Client: The target is a bacterial cupin type-2 domain-containing protein, and the site is a patch made mostly of loops.

Target sequence: MIRKVSLCDTPADHRRGGTINLLLSPRSVGATSGFMGVGRLEPGEYVIEHYHPYSEEFVYVVEGELHVRAESQELTLRADDSLLIPVGVRHRFENRGDVPARVVFHNGPLAPRPDLGHVDVEEPLTEGPPPQVGGPVRETGGVR

Starting nanobody: EVQLVESGGGLVQAGGSLRLSCVASGITVEDSPLAWYRQPPGNERDWVATIFLERTNYADSVKGRFTVSRDNAKNTLYLQMNSLEPEDTATYYCWDPVNDIWGQGTLVTVSS

Predicted starting complex, target first:
Amino acid sequence: MIRKVSLCDTPADHRRGGTINLLLSPRSVGATSGFMGVGRLEPGEYVIEHYHPYSEEFVYVVEGELHVRAESQELTLRADDSLLIPVGVRHRFENRGDVPARVVFHNGPLAPRPDLGHVDVEEPLTEGPPPQVGGPVRETGGVR
Amino acid sequence: EVQLVESGGGLVQAGGSLRLSCVASGITVEDSPLAWYRQPPGNERDWVATIFLERTNYADSVKGRFTVSRDNAKNTLYLQMNSLEPEDTATYYCWDPVNDIWGQGTLVTVSS
């Protein structure tokens, strides 16, 4: 059965910066190959530097602009630009523009456990558990 | 208990080739994401290449010249470096991003 997930029905996460909603994942829809979400950064907001030990990250900018630092490389994505961030590559996102930035991200393959999918390099902006962005989920079928 | 040991560095003339080795213990290279980094003299450590399963990615500065591979029977990761340039002079490290373990590094010097 195919299920729709609407942004407004998902929890927002602010702990690493901006507003991040994980939409499609092992937990929400039983995804097996990756996860997908959206991010919103107000002007001046950023997502702290991090990396994904197991996953590539595909980024598409829907609106606004997104400054990306990936290791020693820096570039700016604007609406309709996309980028691949390879496995293990440290990266940081920032909205250096004057309007909100909206991005779609997809990461795959999944880490073997939820807690292995994301490693912060900077201190988190707020306290909280690490992002749970890997799979598989060992417990039966619940959406969290 | 994870250890990574690099070897194969040395002095080579511009245009030459070297193959670096990273022997792993405590992990299985076949099943693990691994990366090569380098640190030029007086500079920060910088990403070179990543391998996980059948996926490899390279920094633009080395694309087409460097190739990552592995020998699962020897539990060893390789970096084949061709068409070396003086700007490739650096200490090269392998890295286990899952455990955040680095090797000791192996120095590559490319003379003009």

How do they meet?

Consultant: All structures and outcomes here are computed predictions, not measurements. Numbering runs sequentially along each chain, without an antibody scheme. The binder's CDR loops gather around target Tyr51, Pro53 and Tyr54, and along the target loop from Pro86 to Val89. Its framework residues Tyr37, Asp46 and Trp47 meet the target around Glu71 and Ser72.

Client: What happens on swapping binder asparagine 57 to tryptophan, in CDR2?

Consultant: Predicted affinity rises. Asparagine only rests against target Pro86, whereas tryptophan spans target Glu56, Pro86 and Val87 and hydrogen-bonds to Glu56. Its broad ring and NH donor plausibly suit a nonpolar patch with an acidic edge. Binder Phe52 loses contact with target Pro109, but this mutant becomes the incumbent, the design that further swaps build on.

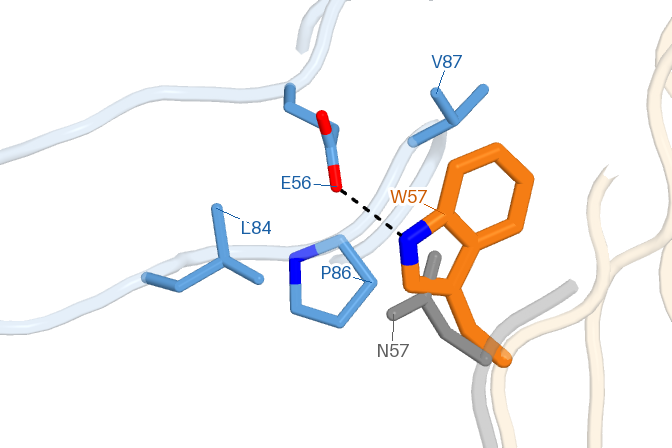
Asparagine 57 to tryptophan, with the old side chain gray, the new one orange, and target Glu56, Pro86 and Val87 blue. Here and below, any dashes link polar atoms that lie close in one sampled model; the discussion ignores those that don't recur across predictions.

Client: And aspartate 100 to arginine, in CDR3?

Consultant: Predicted affinity is about level, so the swap is not kept. Aspartate only grazes target Tyr51 and Arg90, while the longer arginine reaches target Val119. Meanwhile binder Trp95 loses target Tyr51 and Gly88, and binder Pro97 loses target Pro53. The gain and losses may cancel.

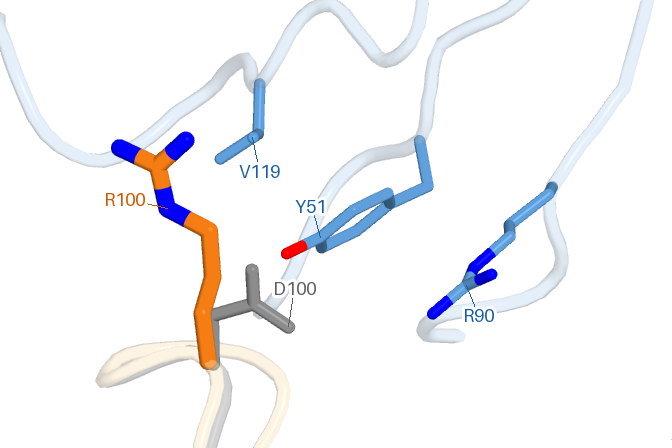
Aspartate 100 to arginine, with target Tyr51, Arg90 and Val119.

Client: What about aspartate 31 to phenylalanine in CDR1, together with threonine 50 to lysine in CDR2?

Consultant: That mutant comes out far behind in the prediction, with no reliable placement on the target. In the incumbent, Asp31 has no steady partner, but Thr50 sits against target Val87 and hydrogen-bonds to its backbone. A long, charged lysine may not fit there, although the paired swaps prevent blaming either alone.

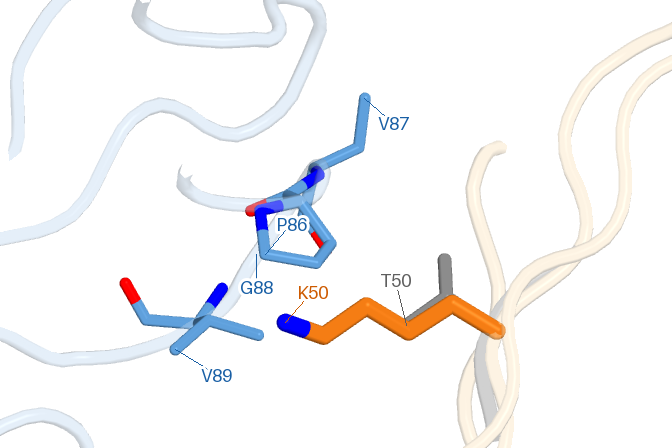
Threonine 50 to lysine, laid onto the earlier design's pose beside target Pro86, Val87, Gly88 and Val89.

Client: How does CDR2 take phenylalanine 52 to leucine plus arginine 55 to glycine?

Consultant: The modelled interaction gets much weaker, and the pose is uncertain. The incumbent's Phe52 lies against target Tyr54, and its Arg55 forms a salt bridge with target Glu56. The mutant shrinks the first side chain and removes the second, and glycine may also loosen the loop. This pair alone cannot tell us which matters, and it is dropped.

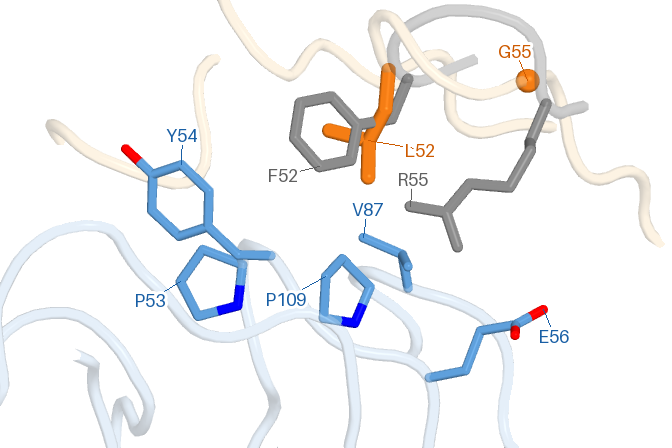
Phenylalanine 52 to leucine and arginine 55 to glycine, with target Tyr54, Glu56 and Pro109.

Client: What does proline 97 to leucine do in CDR3?

Consultant: By the score, it ties with the incumbent. Either residue hydrogen-bonds through its backbone to target Tyr51 and touches target Pro53. Leucine trades packing against Tyr51 for target Val87 and Gly88. Binder Tyr37 gains a hydrogen bond to the backbone of that glycine, while binder Trp95 loses touch with it. This looks like an even exchange, and proline stays.

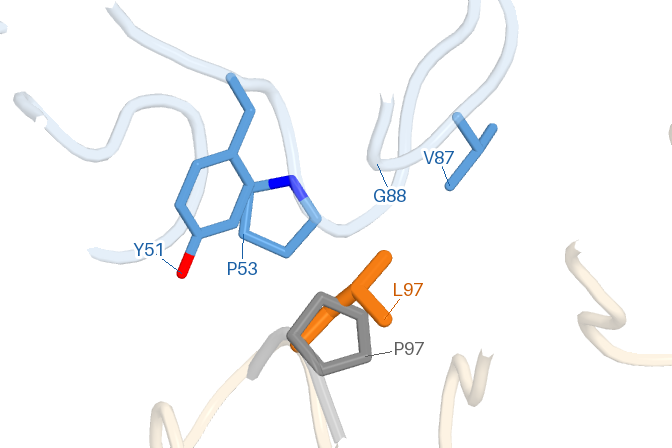
Proline 97 to leucine, with target Tyr51, Pro53, Val87 and Gly88.

Client: And threonine 50 to serine?

Consultant: Predicted affinity hardly moves. Serine keeps the hydroxyl and the hydrogen bond to target Val87's backbone but, lacking the methyl, loses the packing there. Binder Phe52 regains target Pro109. I infer that the hydrogen bond matters more than the methyl. The incumbent keeps threonine.

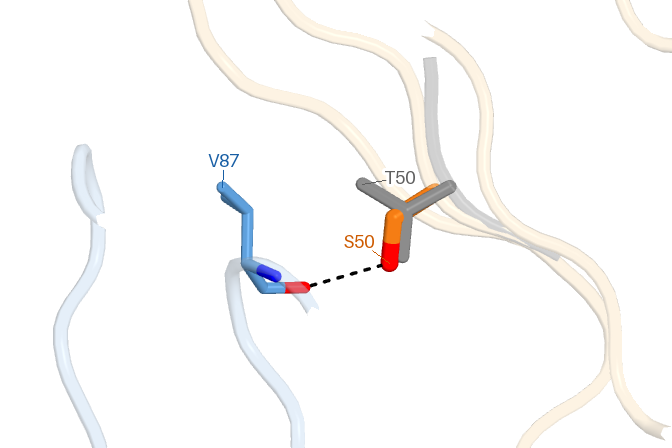
Threonine 50 to serine, beside target Val87.

Client: How about proline 33 to leucine, in CDR1?

Consultant: Predicted affinity falls sharply, and no dependable pose emerges. The binder's proline nestles against target Pro53 and Tyr54. Its compact ring also restrains the backbone, so a larger, more flexible leucine may spoil both fit and loop shape. Proline is retained.

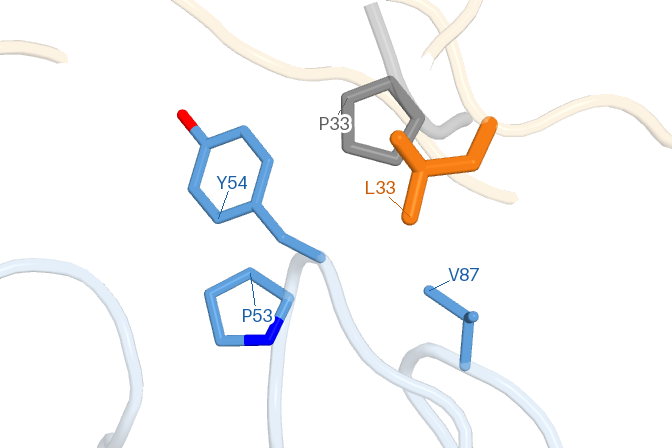
Proline 33 to leucine, with target Pro53, Tyr54 and Val87.

Client: What about phenylalanine 52 to leucine by itself?

Consultant: This mutant comes out ahead in the prediction and becomes the incumbent. Leucine contacts target Tyr54 as phenylalanine does, and binder Pro97 loses target Pro53, so the contacts do not explain the gain. The result does implicate glycine 55, alone or in combination, in the earlier pair's poor showing.

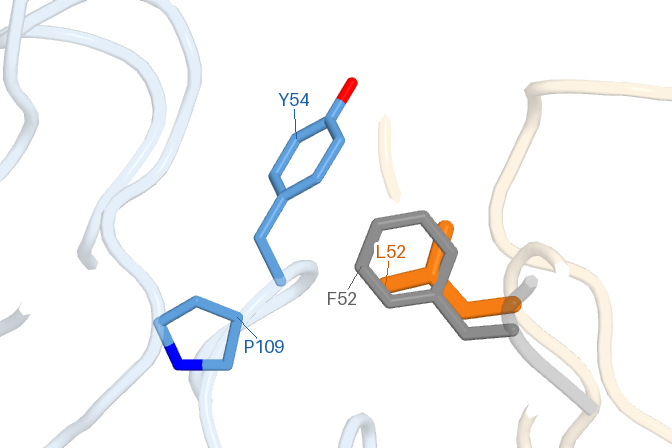
Phenylalanine 52 to leucine, with target Tyr54 and Pro109.

Client: Suppose we combine arginine 55 to asparagine with aspartate 100 to arginine?

Consultant: The modelled interaction gets stronger, and both swaps carry forward. Going in, binder Arg55 lies against target Pro109, and binder Asp100 has a salt bridge with target Arg90. Afterwards, the binder's Asn55 has no steady partner, its Arg100 meets target Val119, and its Trp95 loses target Tyr51 and Gly88.

Arginine 100 alone is neutral in an earlier background and asparagine 55 is never isolated, so neither gets sole credit. Since position 55 can do without arginine, glycine's trouble may be its flexibility.

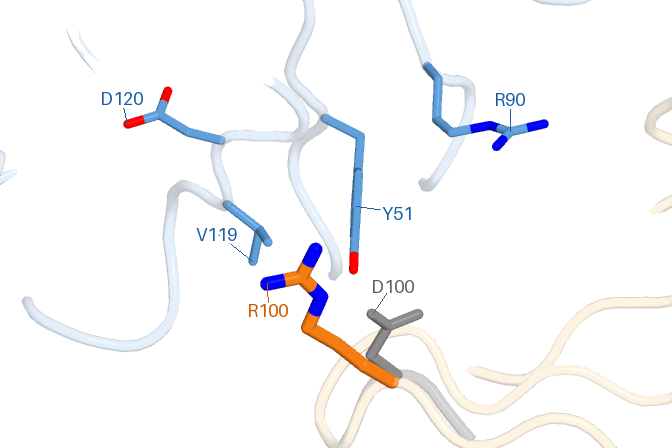
Aspartate 100 to arginine, with target Tyr51, Arg90, Val119 and Asp120.

Client: What comes of leucine 53 to glutamate, in CDR2?

Consultant: The prediction is essentially unchanged, and leucine stays. Neither side chain holds a contact with the target, which probably explains why adding a charge matters so little.

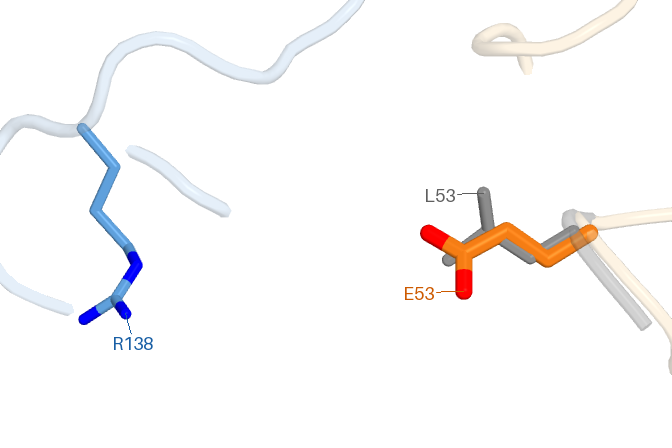
Leucine 53 to glutamate, with target Arg138.

Client: And proline 97 to arginine?

Consultant: It is far inferior by the score and cannot be placed with confidence, so it is dropped. Proline leans on target Tyr51 and hydrogen-bonds to it through the backbone. Because leucine is tolerated here, losing the ring is an unlikely explanation. Arginine's length and charge more probably conflict with this largely nonpolar spot.

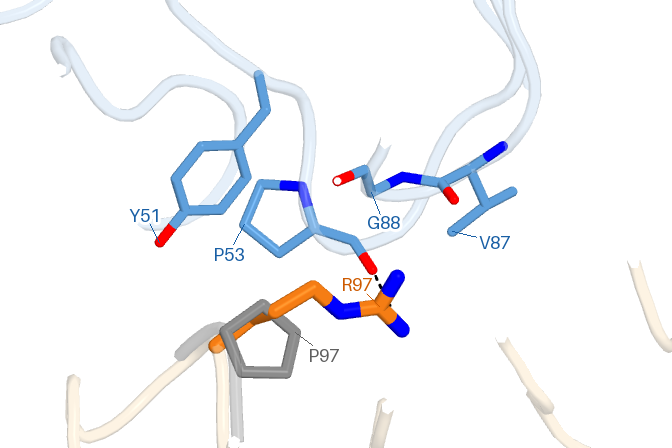
Proline 97 to arginine, with target Tyr51, Pro53, Val87 and Gly88.

Client: How does aspartate 31 to threonine fare?

Consultant: Predicted affinity holds about steady, and the incumbent stands. Neither residue engages the target consistently. That tolerance fits the suspicion that lysine 50 harms the earlier double mutant, though threonine says little about a bulky phenylalanine at 31.

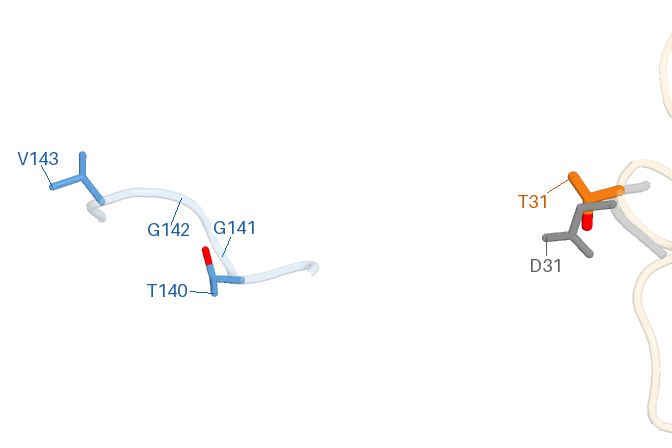
Aspartate 31 to threonine, with target Thr140, Gly141, Gly142 and Val143.

Client: What about threonine 50 to arginine?

Consultant: Predicted affinity decreases steeply, leaving no trustworthy pose. Threonine's short side chain hydrogen-bonds to the backbone of target Val87, so the two proteins lie close here. With serine tolerated and both mutants bearing long, positive residues far behind, the likely requirement is a small hydroxyl side chain. Threonine remains.

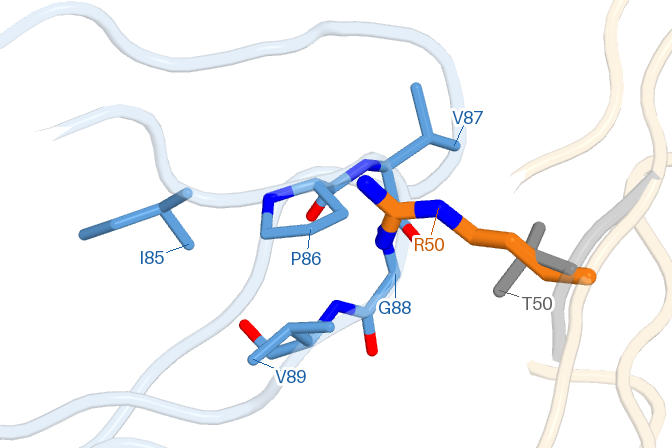
Threonine 50 to arginine, laid onto the earlier design's pose beside target Pro86, Val87, Gly88 and Val89.

Client: What does proline 97 to leucine do on the present incumbent?

Consultant: Here predicted affinity increases, and the swap is kept. Leucine preserves both the backbone hydrogen bond and the packing with target Tyr51, and adds target Pro53 and Gly88. In the earlier background it gives up the Tyr51 packing, and proline already touches Pro53. The intervening swaps at binder positions 52, 55 and 100 seem to turn an exchange of contacts into a net gain.

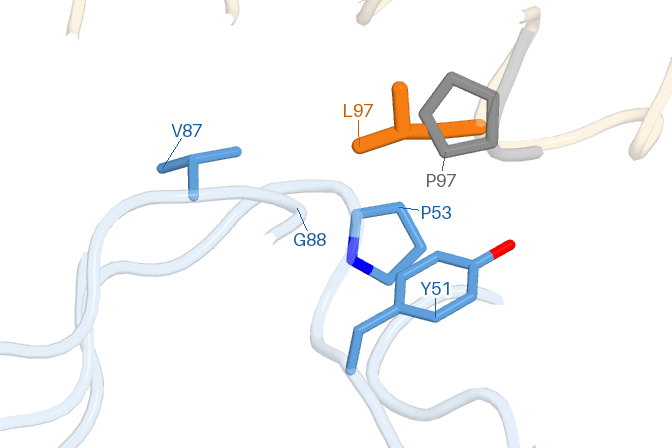
Proline 97 to leucine, among target Tyr51, Pro53, Val87 and Gly88.

Client: And leucine 52 to isoleucine?

Consultant: The modelled interaction gets far weaker, with no convincing pose, so leucine stays against target Tyr54. The two residues are the same size, but isoleucine branches next to the backbone. Leucine and phenylalanine both branch farther out and both are accommodated, suggesting that early branching disturbs the fit or the loop.

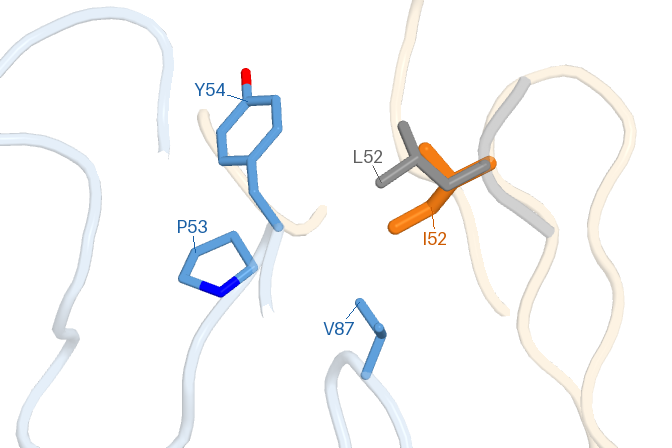
Leucine 52 to isoleucine, with target Pro53, Tyr54 and Val87.

Client: What about glutamate 30 to isoleucine, in CDR1?

Consultant: It comes out roughly even in the prediction and is not adopted. Neither residue has a lasting target contact. Elsewhere, a like-charge approach between binder Asp46 and target Glu71 disappears, without evident benefit.

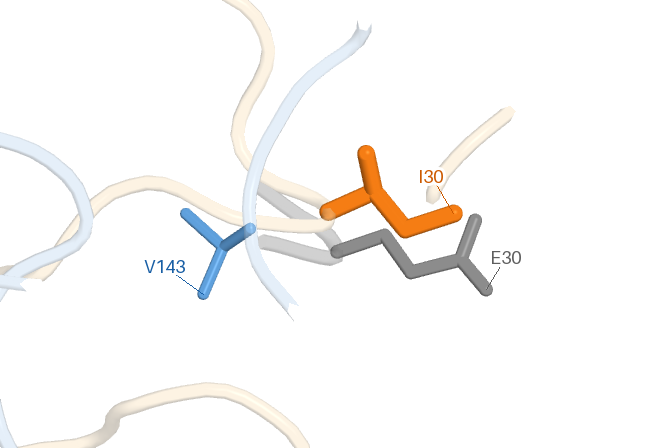
Glutamate 30 to isoleucine, with target Val143.

Client: Which design is best overall?

Consultant: The incumbent carrying Leu52, Asn55, Trp57, Leu97 and Arg100. It is far superior to the start by the score, and its interface is predicted with confidence.

Final sequence: EVQLVESGGGLVQAGGSLRLSCVASGITVEDSPLAWYRQPPGNERDWVATILLENTWYADSVKGRFTVSRDNAKNTLYLQMNSLEPEDTATYYCWDLVNRIWGQGTLVTVSS

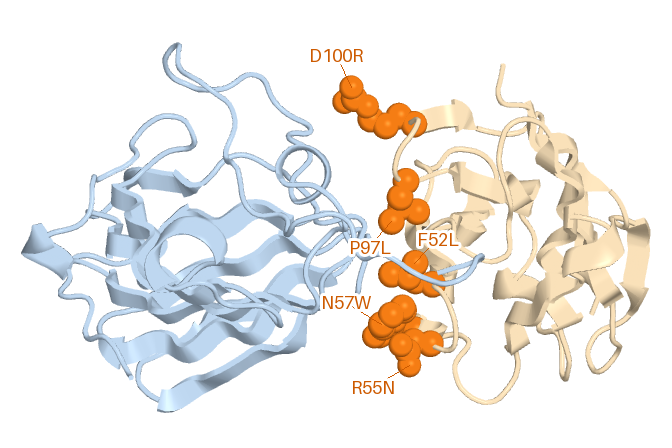
The whole final complex, with the target pale blue, the binder pale orange, and side chains that differ from the start as orange spheres.

Client: So what does this target want from a binder?

Consultant: The predictions favor well-fitted nonpolar contact with its loops, supported by hydrogen bonds. On the binder, that means tryptophan at 57 for target Glu56, Pro86 and Val87, and a small hydroxyl residue at 50 for the backbone of that valine. Binder Pro33, Leu52 and Val98 surround target Tyr54, while leucine at 97 covers target Tyr51, Pro53 and Gly88, an advantage only with the other swaps present. Binder Asn55 and Arg100 are favored as a pair. Framework Tyr37, Asp46 and Trp47 hold the target's Glu71 and Ser72 region, though their replacements are untested.

The predictions argue against long, positive side chains at binder positions 50 and 97, leucine at 33, isoleucine at 52 and probably glycine at 55. The single swaps at 30, 31 and 53 make little difference.